Minibinder mutants against HypA

The target was the bacterial hydrogenase maturation factor HypA.

Target sequence: MHELALIESLVESVEAGVGGQRVAAVRLEVGRLTAVDPGALQFCFELCVAGTCLEGARLEIREVPGRALCRHCGAEVDVEATSALCPCGAAELQVISGEELRLKEVEVA

Starting binder sequence: SGFNMSLAELIEMLKELMREMIEEFGPNIDKKLFALMQRLLAMMKANEDPSDDELEFYLALIEKMRRKFKKLVKEKRAKEAQ

Here is the predicted structure of the unmutated complex.
Amino acid sequence: MHELALIESLVESVEAGVGGQRVAAVRLEVGRLTAVDPGALQFCFELCVAGTCLEGARLEIREVPGRALCRHCGAEVDVEATSALCPCGAAELQVISGEELRLKEVEVA
Amino acid sequence: SGFNMSLAELIEMLKELMREMIEEFGPNIDKKLFALMQRLLAMMKANEDPSDDELEFYLALIEKMRRKFKKLVKEKRAKEAQ
């Protein structure tokens, strides 16, 4: 569900920003903690760009790993979910990366 | 459990759309859109136990594909009327 809506919004924003210029590539950062599936994003992109100035453009996705800072012991730890425990046993983790959904670059042809 | 369509119903919905597209366009079918429909059909058939979120996602994709099909038909008929 949210992958299609995300791509629809992305395509609309890019179209508005390029003023009809042909687009060669769109570059996204997607955090692993978002639970967004890159394969689903690619499928939705192909579907949505047909008949637009983005037709034929590449969608390039950079996955950002989940990282958190423990407020108890100060360690920076890898996390696979926003509800994780530090190896020290504490629950006071502040997520510092992995929640990104960000348009980084649009390359015009 | 708010979602009320089964996977089988969604598969039949997509198949019906694909049949309509073949009937309307024949050899002039939009090959990229039809290939995406075939890929979605394969994904749905491979998913033995879809969640309600997955079923909602499939429906949203089918509805988007139907809108694109209707746009292509409208453009074709406008072009033939000129």

All structures and outcomes here were computed, and no affinity was measured.

1. E54→Q + L61→V changed the binder's helix 3, where E54 had no stable target contact and L61 rested against the target's L4 and F43. With both in place, the binder was predicted to outperform the starting design, and both were kept. Q54 stayed clear, while V61 grazed the target's L4, F43, C44 and L47. Binder F57, R67 and K68 lost contacts with the target's M1, E8 and A50, respectively. The smaller valine may have let the helix settle differently, but neither mutation was tested alone.

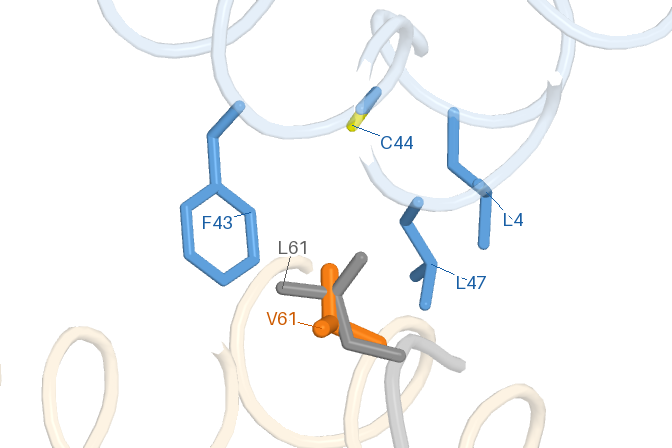
L61→V near the target's L4, F43, C44 and L47, with the old side chain gray, the new one orange and target residues blue. Dashes in these pictures mark polar contacts in a single prediction; the text counts only contacts that most of the models share.

2. L36→I + R39→Y changed helix 2. L36 had packed against the target's F43, E46 and L47, while R39 touched F43 and formed a salt bridge with E46. The predicted consequence was greatly weakened binding relative to the best design so far. No reliable complex emerged. Isoleucine branches nearer the backbone than leucine and may have fitted poorly, though the tyrosine could also have contributed.

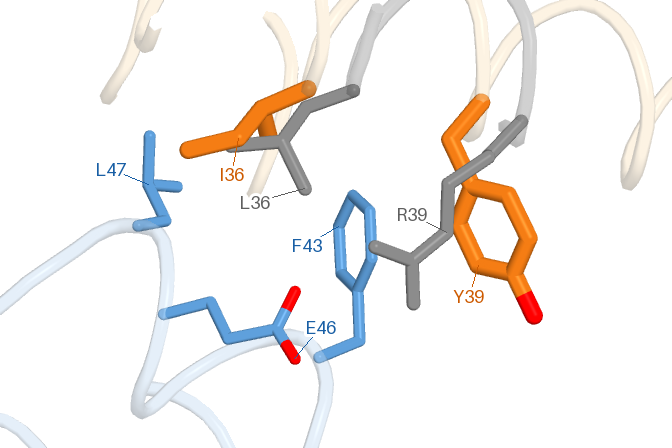
L36→I + R39→Y beside the target's F43, E46 and L47.

3. R39→E + E80→D reversed the charge that paired with the target's E46 and shortened a helix 3 residue with no lasting contact. The pair probably left the binder holding the target about as tightly in the model, and was not kept. E39 lost the salt bridge but still lay against the target's F43, and D80 stayed clear. The bridge seemed dispensable in this setting.

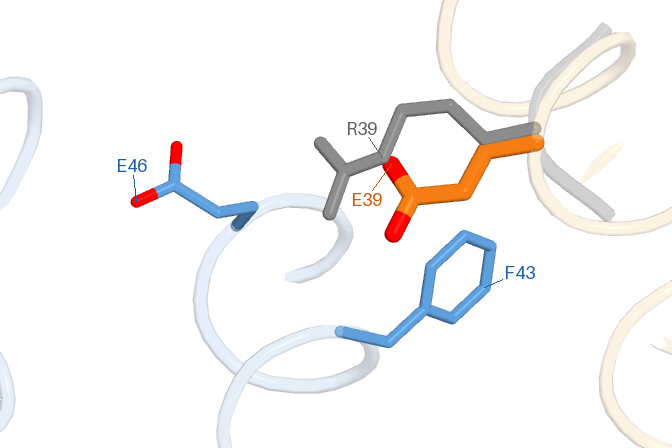
R39→E beside the target's F43 and E46.

4. R39→M + A60→W replaced the same arginine and a helix 3 alanine that brushed the target's L4. Under these mutations, predicted binding was far worse, with no dependable placement on the target. Tryptophan may have been too bulky at the interface edge, but its effect could not be separated from the methionine's.

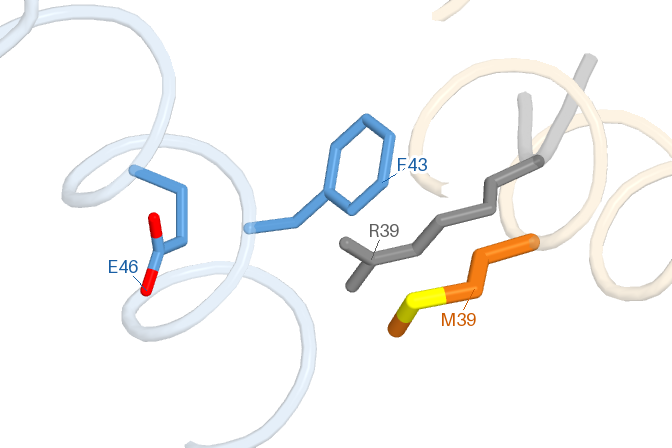
R39→M beside the target's F43 and E46.

5. G2→N altered a loop residue near the binder's N-terminus that made no steady target contact. With it in place, the binder roughly matched the best design so far in the prediction. N2 made no contact either, consistent with the lack of effect, and was dropped.

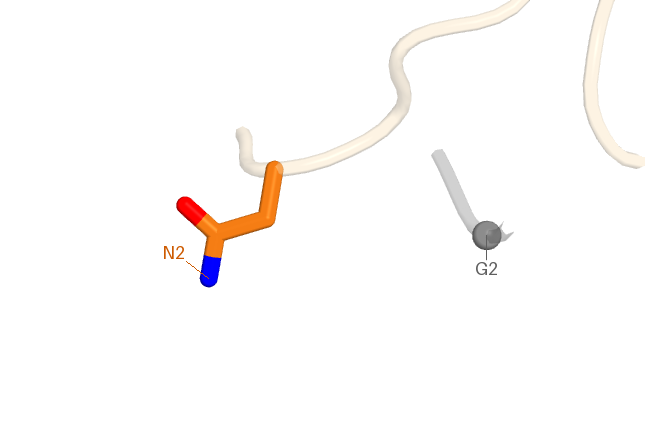
G2→N, with the old binder laid onto the new pose and no target residue near enough to draw.

6. K68→M replaced a helix 3 lysine that lay against the target's L47 and hydrogen-bonded to its backbone. The computed consequence was strengthened binding, and the mutation was carried forward. M68 kept the packing without the hydrogen bond. An uncharged, flexible side chain probably suited this leucine better than one carrying a charge that is costly to shield from water.

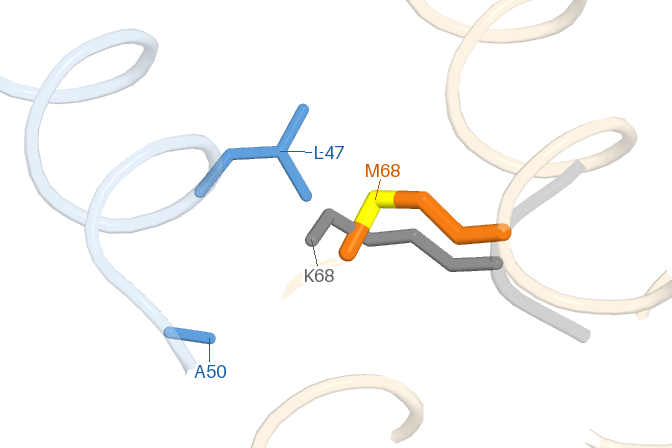
K68→M near the target's L47 and A50.

7. R39→E, now alone, replaced the arginine touching the target's F43 and E46. It probably left the binder holding the target less tightly, according to the model. E39 retained only the F43 contact. Losing the salt bridge might have mattered here, although the same loss had been tolerated in mutant 3.

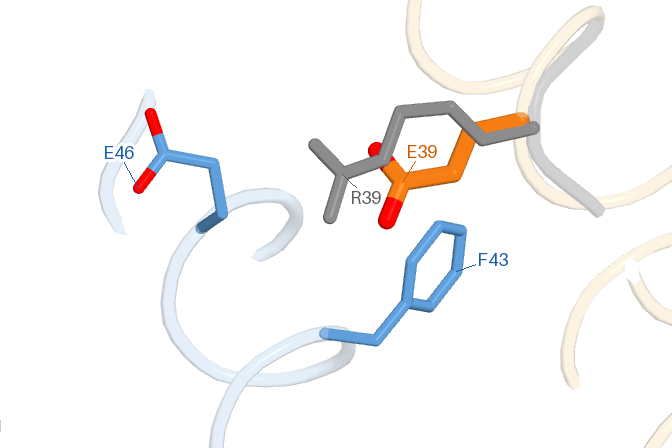
R39→E next to the target's F43 and E46.

8. E16→N + E63→Q removed negative charges from helices 1 and 3, at positions without stable target contacts. Under this pair, computed binding was worse. Neither new residue engaged the target, so the contacts offered no explanation.

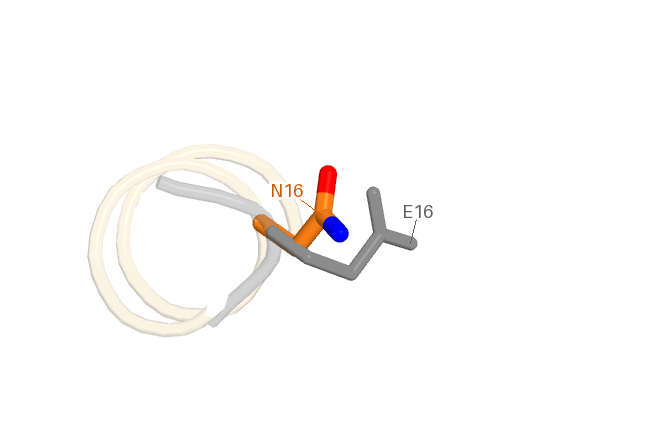
E16→N, with no target residue close enough to show.

9. K15→E + R39→E reversed two positive charges. K15, in helix 1, had no steady contact, while R39 still met the target's F43 and E46. With both in place, the binder was predicted to outperform the best design so far, and replaced it. E39 packed on the target's F43 despite sitting near the like-charged E46. Comparison with mutant 7 pointed to K15→E as the difference, at least alongside E39. E15 did not engage the target, so any benefit was presumably indirect.

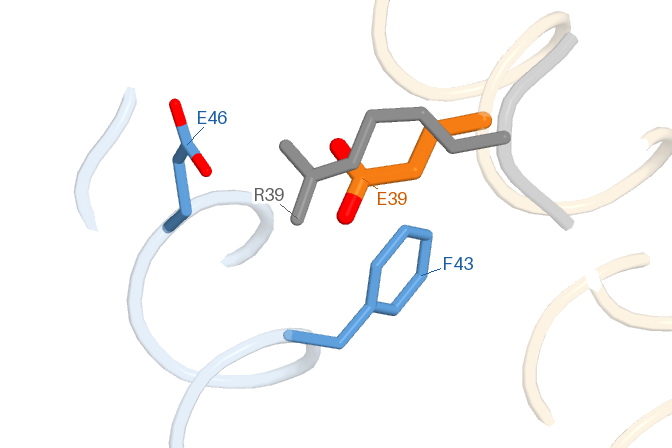
R39→E with the target's F43 and E46.

10. L36→Y + M68→I changed the leucine lying across the target's F43, E46 and L47, and the methionine on L47. The predicted consequence was sharply weakened binding. Both new residues kept the same partners, and E39 was no longer close to the target's E46. These contacts did not explain the drop, though a bulky ring or a stiffer branched side chain may have fitted less well.

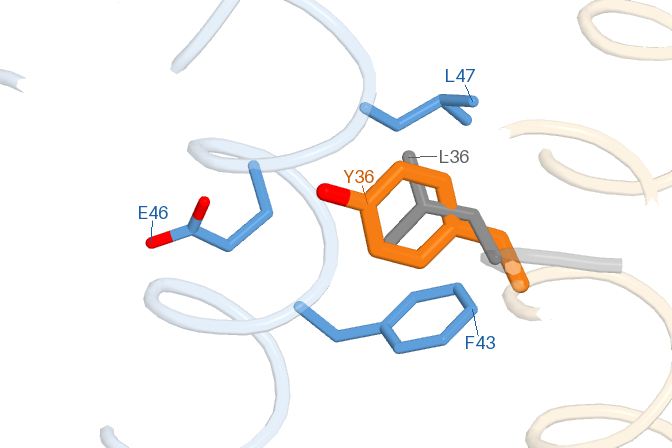
L36→Y against the target's F43, E46 and L47.

11. E39→M + V61→D changed two residues that packed on the target's F43, with E39 again near E46. The pair probably left the binder holding the target far less tightly, as modelled. No convincing pose was found. A charged aspartate against a phenylalanine ring was a plausible cause, although M39 had also appeared in the much poorer mutant 4.

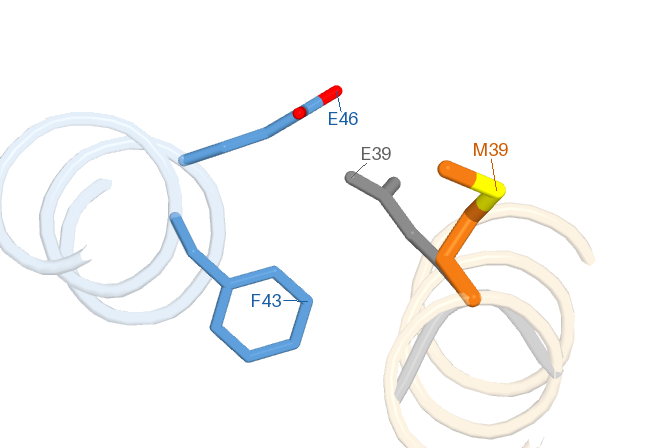
E39→M near the target's F43 and E46, with the mutant laid onto the earlier design's pose.

12. F57→H + A60→G changed helix 3, where F57 covered the target's A40 and C44 and A60 skimmed L4. Under these mutations, predicted binding was much worse, and the binder could not be placed reliably. Histidine is more polar than phenylalanine and glycine tends to loosen helices, so either could have undermined this patch.

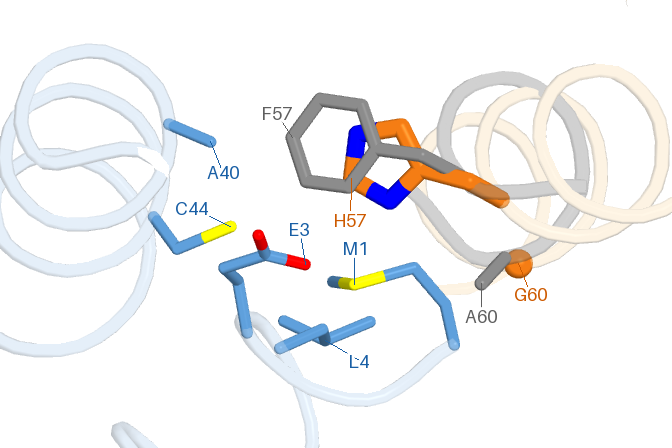
F57→H + A60→G near the target's M1, E3, L4, A40 and C44.

13. P27→A replaced a loop proline with no lasting target contact. With it in place, the binder underperformed the best design so far in the prediction. A27 made no contact, and E39 no longer lay near the target's E46. The proline may have helped hold the loop leading into helix 2.

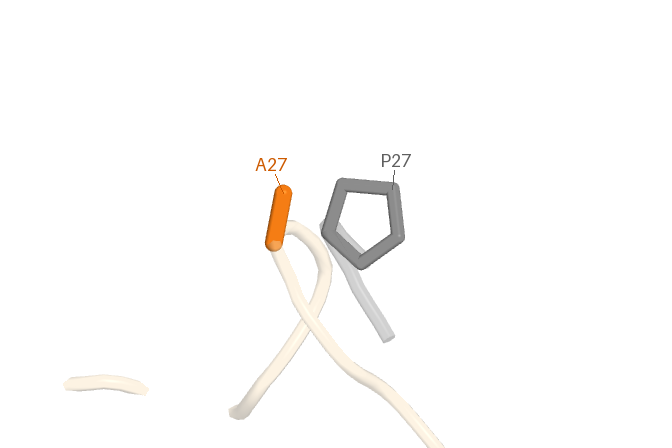
P27→A, with no target residue within drawing range.

14. K32→R + E56→Y changed a helix 2 lysine that grazed the target's E55 and a helix 3 glutamate without steady contacts. The computed consequence was roughly preserved binding, and neither was kept. R32 only brushed the target's A50 and E55, while Y56 stayed clear. Both positions were probably too peripheral to matter much.

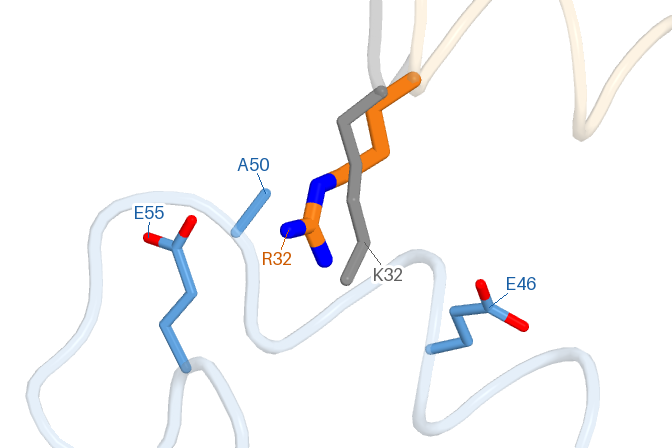
K32→R near the target's E46, A50 and E55.

15. E39→Y + L40→Q replaced two helix 2 neighbors that both rested on the target's F43. They probably left the binder holding the target less tightly in the model. Both still touched F43, and the like-charge pairing with E46 was gone, but binder M43 lost the target's F43 and binder K64 lost L4. Polar glutamine may have disturbed the hydrophobic cluster, though tyrosine could have shared the blame.

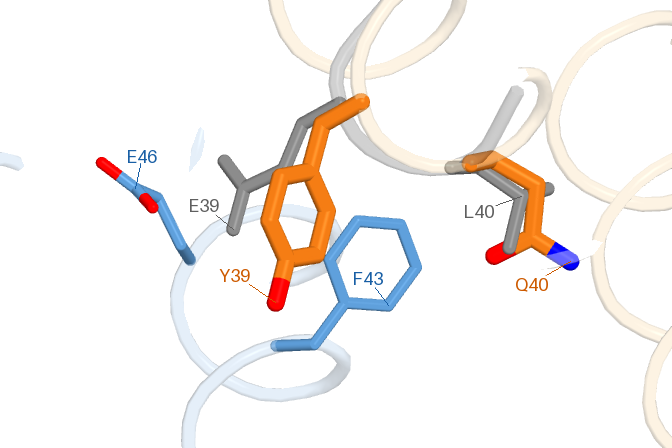
E39→Y + L40→Q beside the target's F43 and E46.

16. L36→Y + V61→A enlarged the leucine on the target's F43, E46 and L47 and trimmed the valine on F43. Under this pair, predicted binding was far worse, with no trustworthy pose. Y36 may have crowded the ring while A61 covered too little of it. Every replacement of L36 had fared very badly, though always with a second mutation.

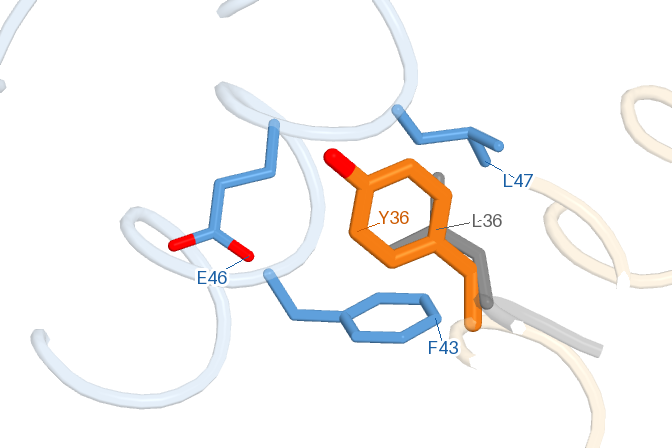
L36→Y beside the target's F43, E46 and L47.

17. F57→Y + K64→M changed the ring on the target's A40 and C44, and a lysine that lay along L4, L47 and C48 and formed a salt bridge with E8. With both in place, the binder was predicted to fall far short of the best design so far. No reliable complex formed. Methionine could not keep the salt bridge, and tyrosine added a hydroxyl at a nonpolar patch, so either might have been responsible.

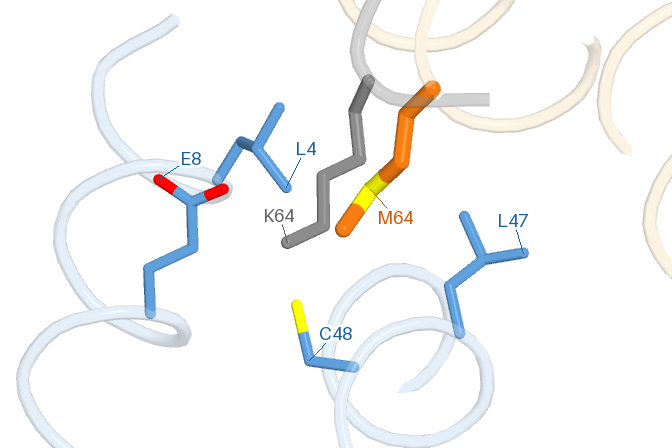
K64→M near the target's L4, E8, L47 and C48.

The best design overall was mutant 9, carrying K15→E + R39→E + E54→Q + L61→V + K68→M. It had a confidently modelled interface and was predicted to bind far better than the start.

Final binder sequence: SGFNMSLAELIEMLEELMREMIEEFGPNIDKKLFALMQELLAMMKANEDPSDDQLEFYLAVIEKMRRMFKKLVKEKRAKEAQ

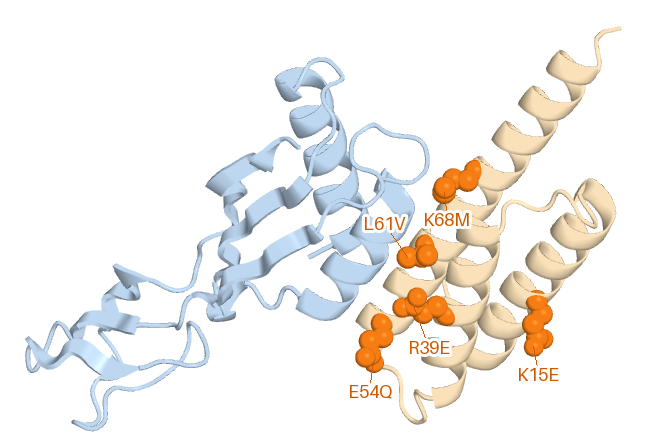
The final complex, with the target pale blue, the binder pale orange and side chains differing from the start as orange spheres.

The predictions favored a hydrophobic face on binder helices 2 and 3, covering the target's F43 and L47. Binder L36, L40, M43, V61 and M65 surrounded F43, while L36, M65 and M68 met L47, with methionine preferred to lysine at 68. Binder F57 supplied a nonpolar ring for the target's A40 and C44. Binder K64 offered both a long aliphatic chain for L4, L47 and C48 and a positive tip for E8. Position 39 did not need a salt bridge to the target's E46, but glutamate there was part of a gain only alongside E15.

The predictions disfavored mutants that reshaped L36, shrank or charged V61, made L40 or F57 more polar, removed K64's charge, or put tryptophan or glycine at 60. All of these came in pairs, so individual blame remained uncertain. Away from the interface, the predictions favored keeping P27 and the E16 and E63 pair.